Interviewer: The target is a Roadblock/LC7 domain-containing protein from Zoogloea: MKPIDLCIGIAVREGGYEVATLEAGGAPASYGFPPSALGQAVLKVFLAGQERHLRLAVSGDAAMGCALSLGGGGDRDVYIVARRVADQAAELARYASRAP

The starting minibinder is: SDDQDRFVDPFVDAIFRVHRRRKRREGREVDEAEERAVKRVIRRLFKKYLEVFREYREVEREEREGGDEREVERKKRRLERKGFRIYRKIMRQ

Modelled complex:
């Protein structure tokens, strides 16, 4: 049984990170972060500030590097998703909510 | 501006939780008035960060429309430094 998880989708793009969060029964909320080290730093703090178990799905050309950078902290499940399966942050958040 | 506040609150809450966790590790009790003041400062600083990000996107648009490469890079570097100054102020609260 998965109690209360926070599901997060990250689409890695040329112009930055599209990020979506999804709570059970809710609608996805989306945010954008720039591709620079500053955008990564803010995103890492945002993730570190979450109190729930995170389910994190990442897609895009640099998804492996992004997942390694963001996935190493705390109580998290990380999924690398092929772009053709899900390439929008909201789709990735839903993928994370259903993944084993 | 009301739409901007909708985007700000989740980040401010997350940042504040990181700060509260740090204070708890240090054994400090949290004064409610101090918390409100810190949260207001973090919110103000994060809104300034969002302005830097908006300016960054404008520079990216200039690049796509054929802007001078050296000028675009100088603007990007300046905005990144400004953003990092704001980020450090947020984290030092």
């Amino acid at each position: 049984m998965k109690p209360i998880d926070l599901c997060i989708g990250i689409a890695v793009r040329e112009g930055g990170y599209e990020v979506a969060t999804l709570e059970a029964g809710g609608a996805p909320a989306s945010y954008g972060f720039p591709p620079s080290a500053l955008g990564q730093a803010v995103l890492k703090v945002f993730l570190a500030g979450q109190e729930r178990h995170l389910r994190l799905a990442v897609s895009g050309d640099a998804a492996m590097g992004c997942a390694l950078s963001l996935g190493g902290g705390g109580d998290r499940d990380v999924y690398i998703v092929a772009r053709r399966v899900a390439d929008q942050a909201a789709e990735l958040a839903r993928y994370a909510s259903r993944a084993p | 501006s009301d739409d901007q506040d909708r985007f700000v609150d989740p980040f401010v809450d997350a940042i504040f939780r990181v700060h509260r966790r740090r204070k708890r590790r240090e054994g400090r009790e949290v004064d409610e008035a101090e918390e409100r003041a810190v949260k207001r400062v973090i919110r103000r600083l994060f809104k300034k960060y969002l302005e830097v990000f908006r300016e960054y996107r404008e520079v990216e648009r200039e690049e796509r429309e054929g802007g001078d490469e050296r000028e675009v890079e100088r603007k990007k570097r300046r905005l990144e430094r400004k953003g990092f100054r704001i980020y450090r102020k947020i984290m030092r609260q």

Designer: All structures and binding outcomes here are predictions, with no laboratory measurements behind them.

Interviewer: What does F11→S do? Binder F11, in helix 1, rests against target Y31, F33 and F46.

Designer: Predicted affinity decreases sharply, and no reliable binding pose emerges. Serine is probably too small and polar for that aromatic patch.

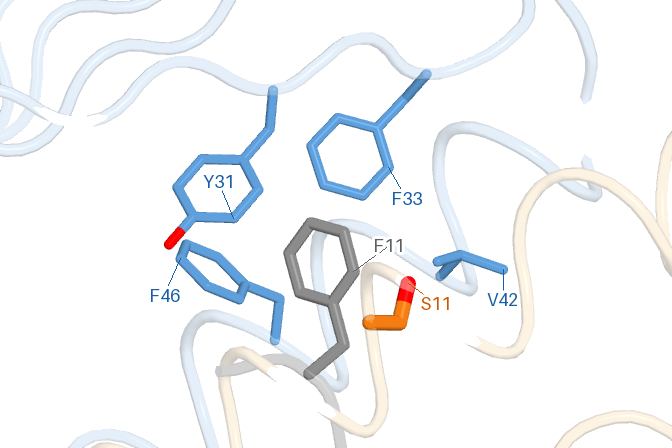
F11→S near target Y31, F33 and F46, with the old side chain gray, the new orange and target residues blue. Here and below, any dashes link polar atoms that lie close in one sampled model; the text follows the consensus of the predictions, so the two can differ.

Interviewer: And F7→A/P10→R/A14→E/Y49→F? Binder F7 and P10 touch target Y31, A14 meets target F46 and G49, and Y49 meets target L38 and V42.

Designer: There is a large decrease in predicted affinity, with no dependable pose. Charges beside aromatic surfaces may hurt, but no substitution is isolated.

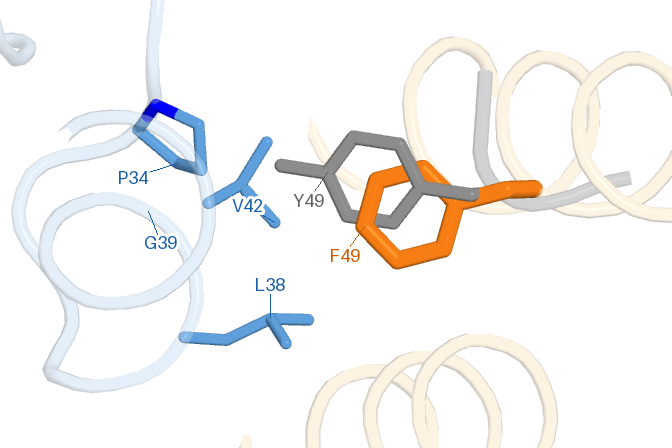
Y49→F, overlaid on the reference pose, near target L38 and V42.

Interviewer: What about F11→L/R21→P/E80→K/F84→R? Besides F11's aromatic contacts, binder R21 hydrogen-bonds to target A48's backbone, E80 grazes target S36, and F84 covers target A37 and L38.

Designer: Predicted affinity falls steeply, leaving the placement uncertain. Among several possible causes, proline cannot make arginine's hydrogen bond and may distort helix 1.

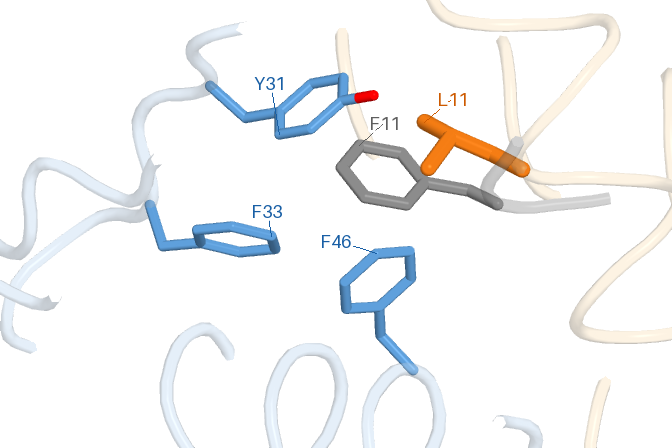
F11→L, overlaid on the reference pose, near target Y31, F33 and F46.

Interviewer: Binder G83, in helix 3, just brushes target L38. What happens with G83→Y?

Designer: Predicted affinity drops greatly, without a convincing pose. There may be no room for a ring here.

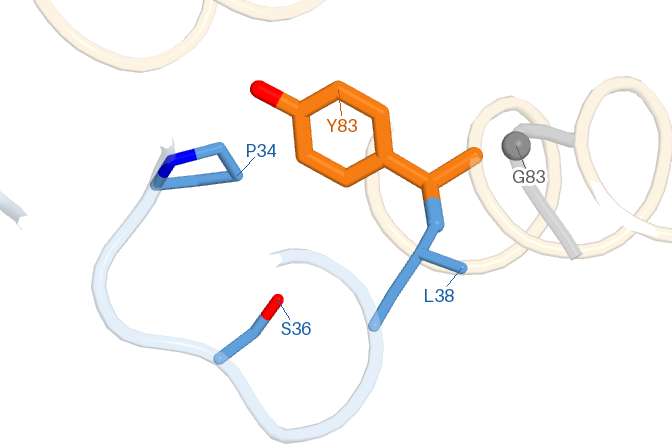
G83→Y near target P34, S36 and L38.

Interviewer: And Y49→K/G83→I/F84→H, at three binder positions bordering target L38?

Designer: The loss in predicted affinity is large, and the pose is unresolved. Polar replacements may suit that leucine poorly, or isoleucine may crowd it.

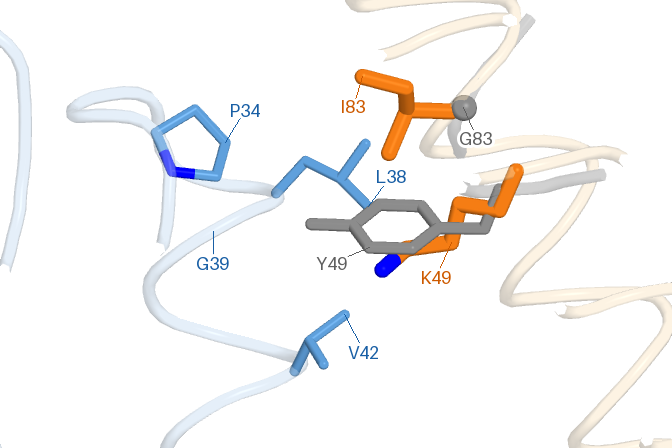
Y49→K/G83→I, overlaid on the reference pose, near target L38 and V42.

Interviewer: How does A14→R fare, where the binder's alanine lies against target F46 and G49?

Designer: Predicted affinity decreases heavily, with no trustworthy pose. Helix 1 probably approaches too closely to accommodate a long, charged side chain.

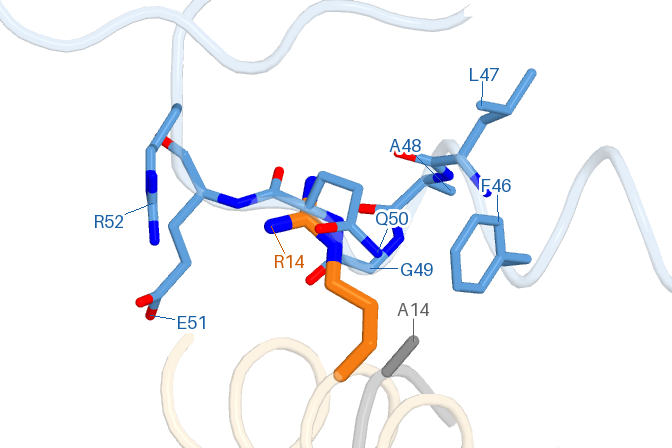
A14→R, overlaid on the reference pose, near target F46, G49 and E51.

Interviewer: Take R17→E/F53→Y/F84→R. Binder R17 hydrogen-bonds to target G49's backbone and touches target E51, F53 meets target F33 and P34, and F84 meets target A37 and L38.

Designer: Predicted affinity is far lower, and the placement is unclear. Glutamate might repel target E51, though either other substitution could contribute.

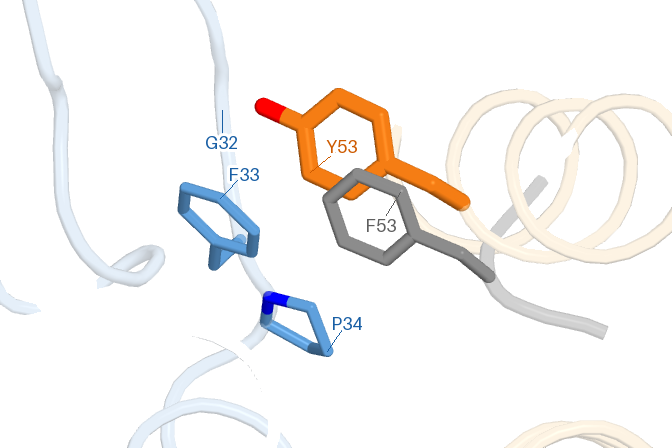
F53→Y near target G32, F33 and P34.

Interviewer: And F11→Y/G83→M/M91→V? These binder positions face the target's aromatic patch, L38 and V45, respectively.

Designer: A steep decrease in predicted affinity follows, with no reliable pose. Crowding at binder position 83 is one possibility.

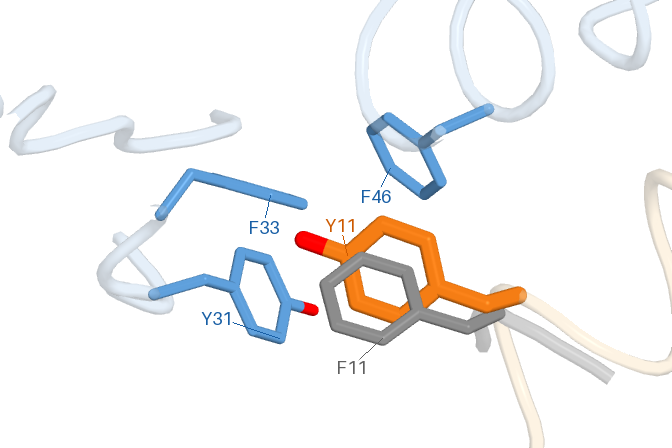
F11→Y, overlaid on the reference pose, near target Y31, F33 and F46.

Interviewer: Binder Y87, in helix 3, touches target L38, A41 and V45. What does Y87→F do?

Designer: Predicted affinity increases, and this mutant becomes the reference. F87 keeps target A41 and V45, binder Q4 reaches target Y31, and binder R57 hydrogen-bonds to target G32's backbone. The nonpolar patch probably prefers a ring without a hydroxyl.

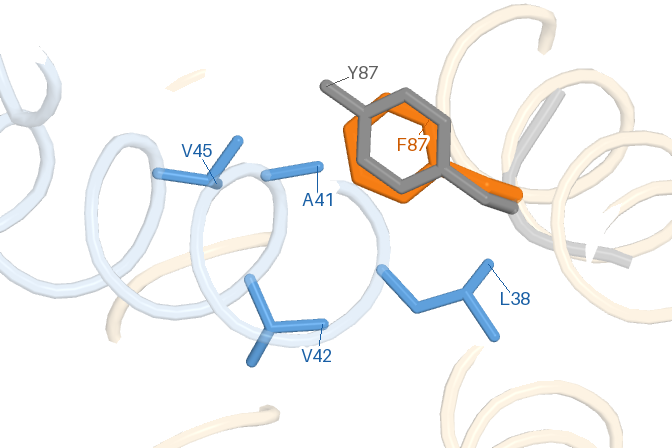
Y87→F near target L38, A41, V42 and V45.

Interviewer: From there, F7→W/V18→A/F53→L/E80→L? Binder F7 touches target A29 and Y31; V18, target A48; and F53, target F33, P34, L38 and G39. E80 skims target S36 and L38.

Designer: Predicted affinity decreases sharply, and no clear pose remains. Shrinking binder residues 18 and 53 may sacrifice packing, but the effects cannot be separated.

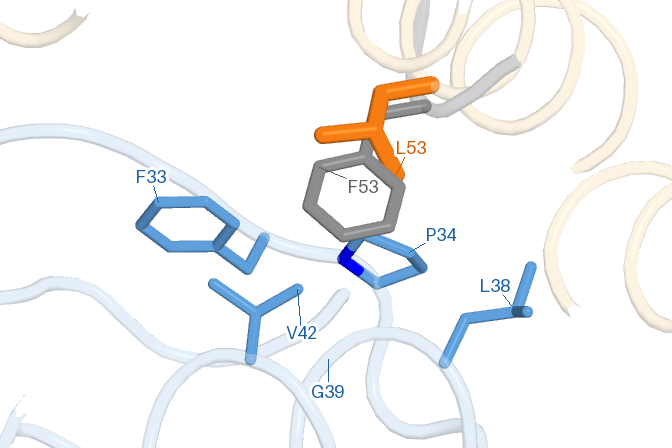
F53→L, overlaid on the reference pose, near target F33, P34 and L38.

Interviewer: What about F11→I/F53→W/G67→A? Binder F11 now touches target F33, V42 and F46, F53 has those same neighbors, and loop residue G67 has no lasting target contact.

Designer: Predicted affinity rises, so all three carry forward. I11 keeps its partners, and W53 touches target F33 and P34. Binder R20 gains a salt bridge to target E51, P10 reaches target Y31, and F87 reaches target V42, while the binder's Q4 and R57 contacts disappear. The hydrophobic replacements may let the helices settle differently.

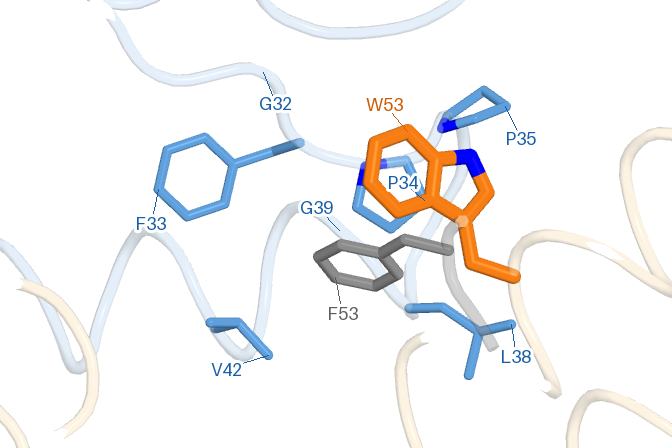
F53→W near target F33, P34, L38 and V42.

Interviewer: And P10→M/F16→Y/R57→F/F84→M? Binder P10 touches target Y31, and F84 covers target A37, L38 and A41. Binder F16 and R57 lack persistent target contacts.

Designer: An increase in predicted affinity makes this the reference. M10 spans target Y31 and F46, F57 covers target F33 and P34, M84 keeps target A37, and Y16 stays uninvolved. Binder V18 reaches target V45, while target L38 gains packing from binder V52 and a backbone hydrogen bond from W53. Binder I11 loses target F33. Broader hydrophobic coverage plausibly helps, though no single substitution earns the credit.

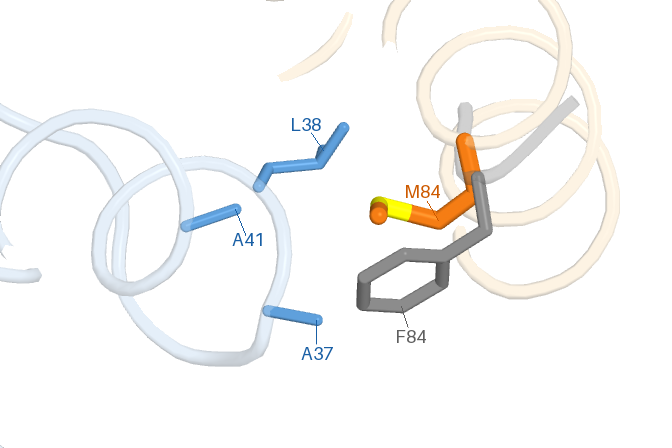
F84→M near target A37, L38 and A41.

Interviewer: Consider D3→M/R17→W/F46→Y/F87→M. Binder D3 grazes target Y31, and R17 engages target G49 and E51. The binder's own F46 touches target V42, and F87 covers target A41, V42 and V45.

Designer: Predicted affinity falls a long way, without a dependable pose. Losing R17's hydrogen bond or F87's ring could contribute.

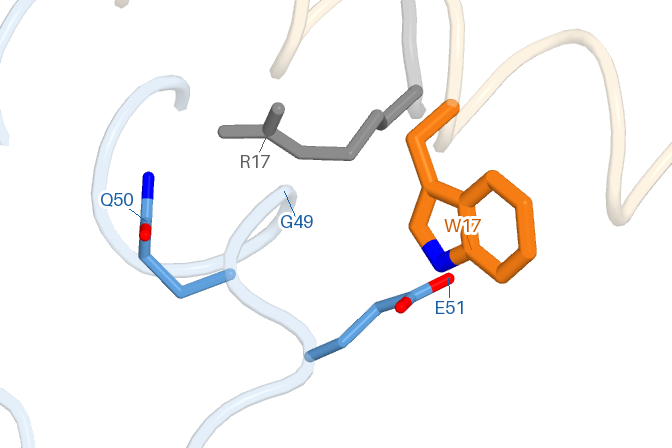
R17→W near target G49, Q50 and E51.

Interviewer: And F7→I/V18→S/E80→D? Binder F7 meets target Y31 and F33, and V18 meets target V45 and A48. E80 hydrogen-bonds to target S36 and touches target L38.

Designer: The decrease in predicted affinity is large, and the pose is uncertain. The smaller side chains may fall short of their partners.

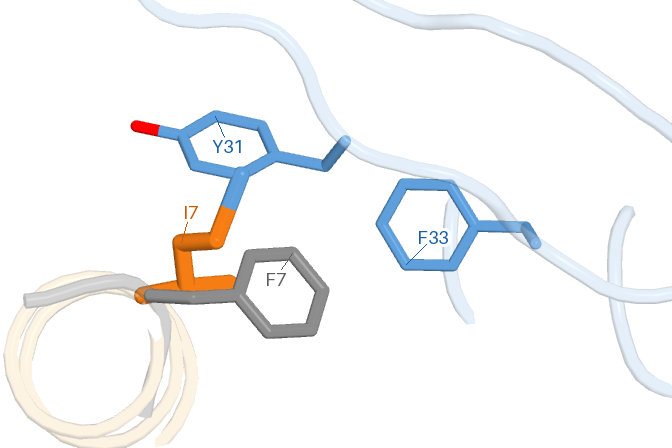
F7→I near target Y31 and F33.

Interviewer: What of A14→T/R17→M/E60→N? Binder A14 and R17 sit around target G49, while E60 brushes target G15 and P35.

Designer: Predicted affinity drops steeply. T14 and N60 keep the same neighbors, but M17 loses the hydrogen bond and only skims target E51. Binder I15 and V18 lose target V45, and V18 also loses target A48, suggesting that this stretch of helix 1 loosens.

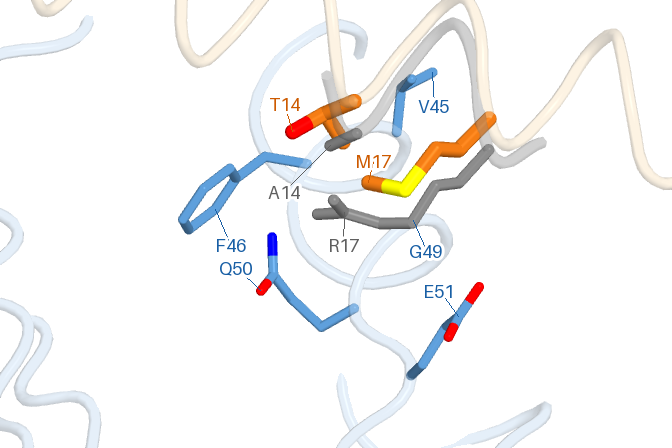
A14→T/R17→M near target F46, G49 and E51.

Interviewer: And F7→A/I11→F/W53→Y? Binder F7 touches target Y31 and F33; I11, target V42 and F46; and W53, target F33, P34, L38 and V42.

Designer: Predicted affinity decreases greatly. A7 loses target F33 and Y53 loses target V42 and the hydrogen bond, although F11 adds target Y31 and F33. Binder M10, V18 and V52 lose target Y31, V45 and L38, respectively. The restored ring apparently cannot compensate.

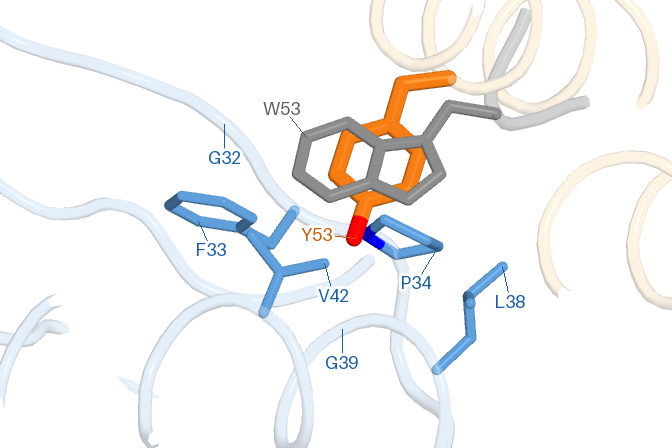
W53→Y near target F33, P34, L38 and V42.

Interviewer: What about F7→A/I11→F/F57→R/R88→D? The first two recur; binder F57 covers target F33 and P34, and R88 has no stable target contact.

Designer: Predicted affinity ends up far lower. A7 loses target F33 as F11 gains it, and R57 merely grazes target G15 and G32. The same binder M10, V18 and V52 contacts vanish, so the shared substitutions may be responsible.

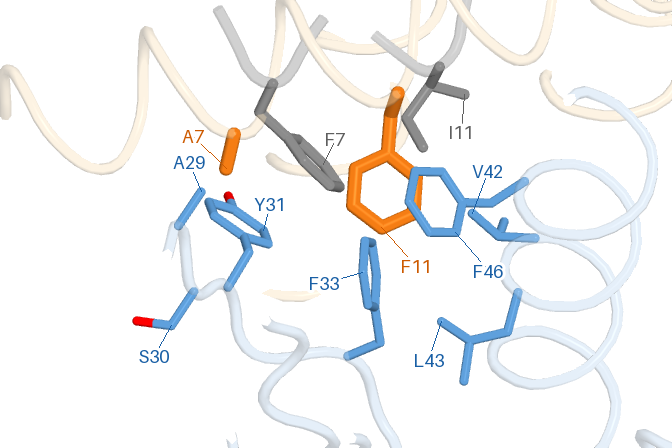
F7→A/I11→F near target Y31, F33, V42 and F46.

Interviewer: And W53→Y alone? The binder's tryptophan touches target F33, P34 and V42, and both packs against and hydrogen-bonds to target L38.

Designer: Predicted affinity decreases, though less than in combination. Y53 keeps the hydrogen bond and adds target G39, but loses target V42. Binder F57 and E80 gain packing against target G32 and S36, respectively, while V18 loses target V45. Tryptophan's larger ring probably fills this site better.

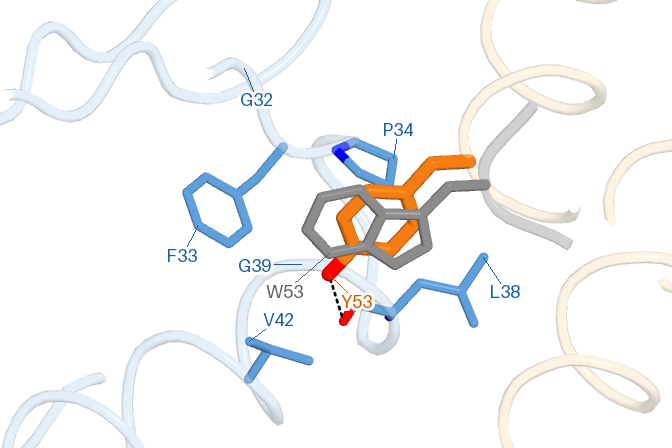
W53→Y near target F33, L38, G39 and V42.

Interviewer: Which design is best overall?

Designer: The reference carrying P10→M/F11→I/F16→Y/F53→W/R57→F/G67→A/F84→M/Y87→F, whose predicted affinity is far above the start's: SDDQDRFVDMIVDAIYRVHRRRKRREGREVDEAEERAVKRVIRRLFKKYLEVWREYFEVEREEREGADEREVERKKRRLERKGMRIFRKIMRQ

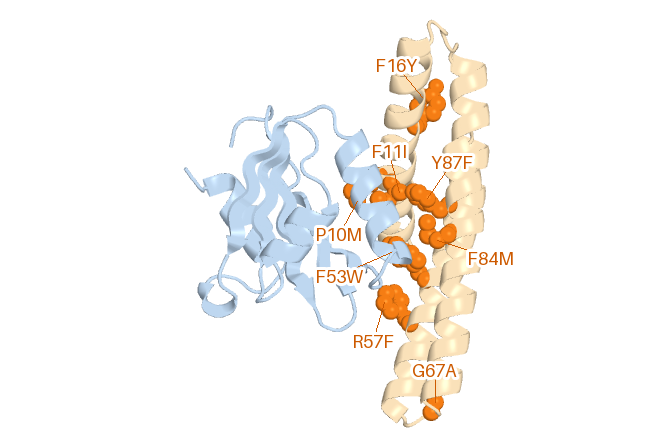
The final complex, with the target pale blue, the binder pale orange and substituted side chains as orange spheres.

Interviewer: What does this target want from a binder?

Designer: The predictions favor a broad hydrophobic face with polar edges. On helix 1, nonpolar F7, M10 and I11 cover the target's aromatic patch, small A14 fits against target G49, and V18 meets target V45 and A48. Binder arginines 17, 20 and 21 engage the target's backbone and E51.

On helix 2, aromatic W53 and F57 cover target F33 and P34, while Y49 and W53 hold target L38 and V42. On helix 3, phenylalanine at 87 suits target A41 and V45 better than tyrosine.

Single substitutions argue against serine at binder position 11, arginine at 14, a bulky ring at 83, and tyrosine replacing W53. Combined substitutions suggest, less certainly, keeping F7, R17 and V18, and avoiding new charges on the hydrophobic face.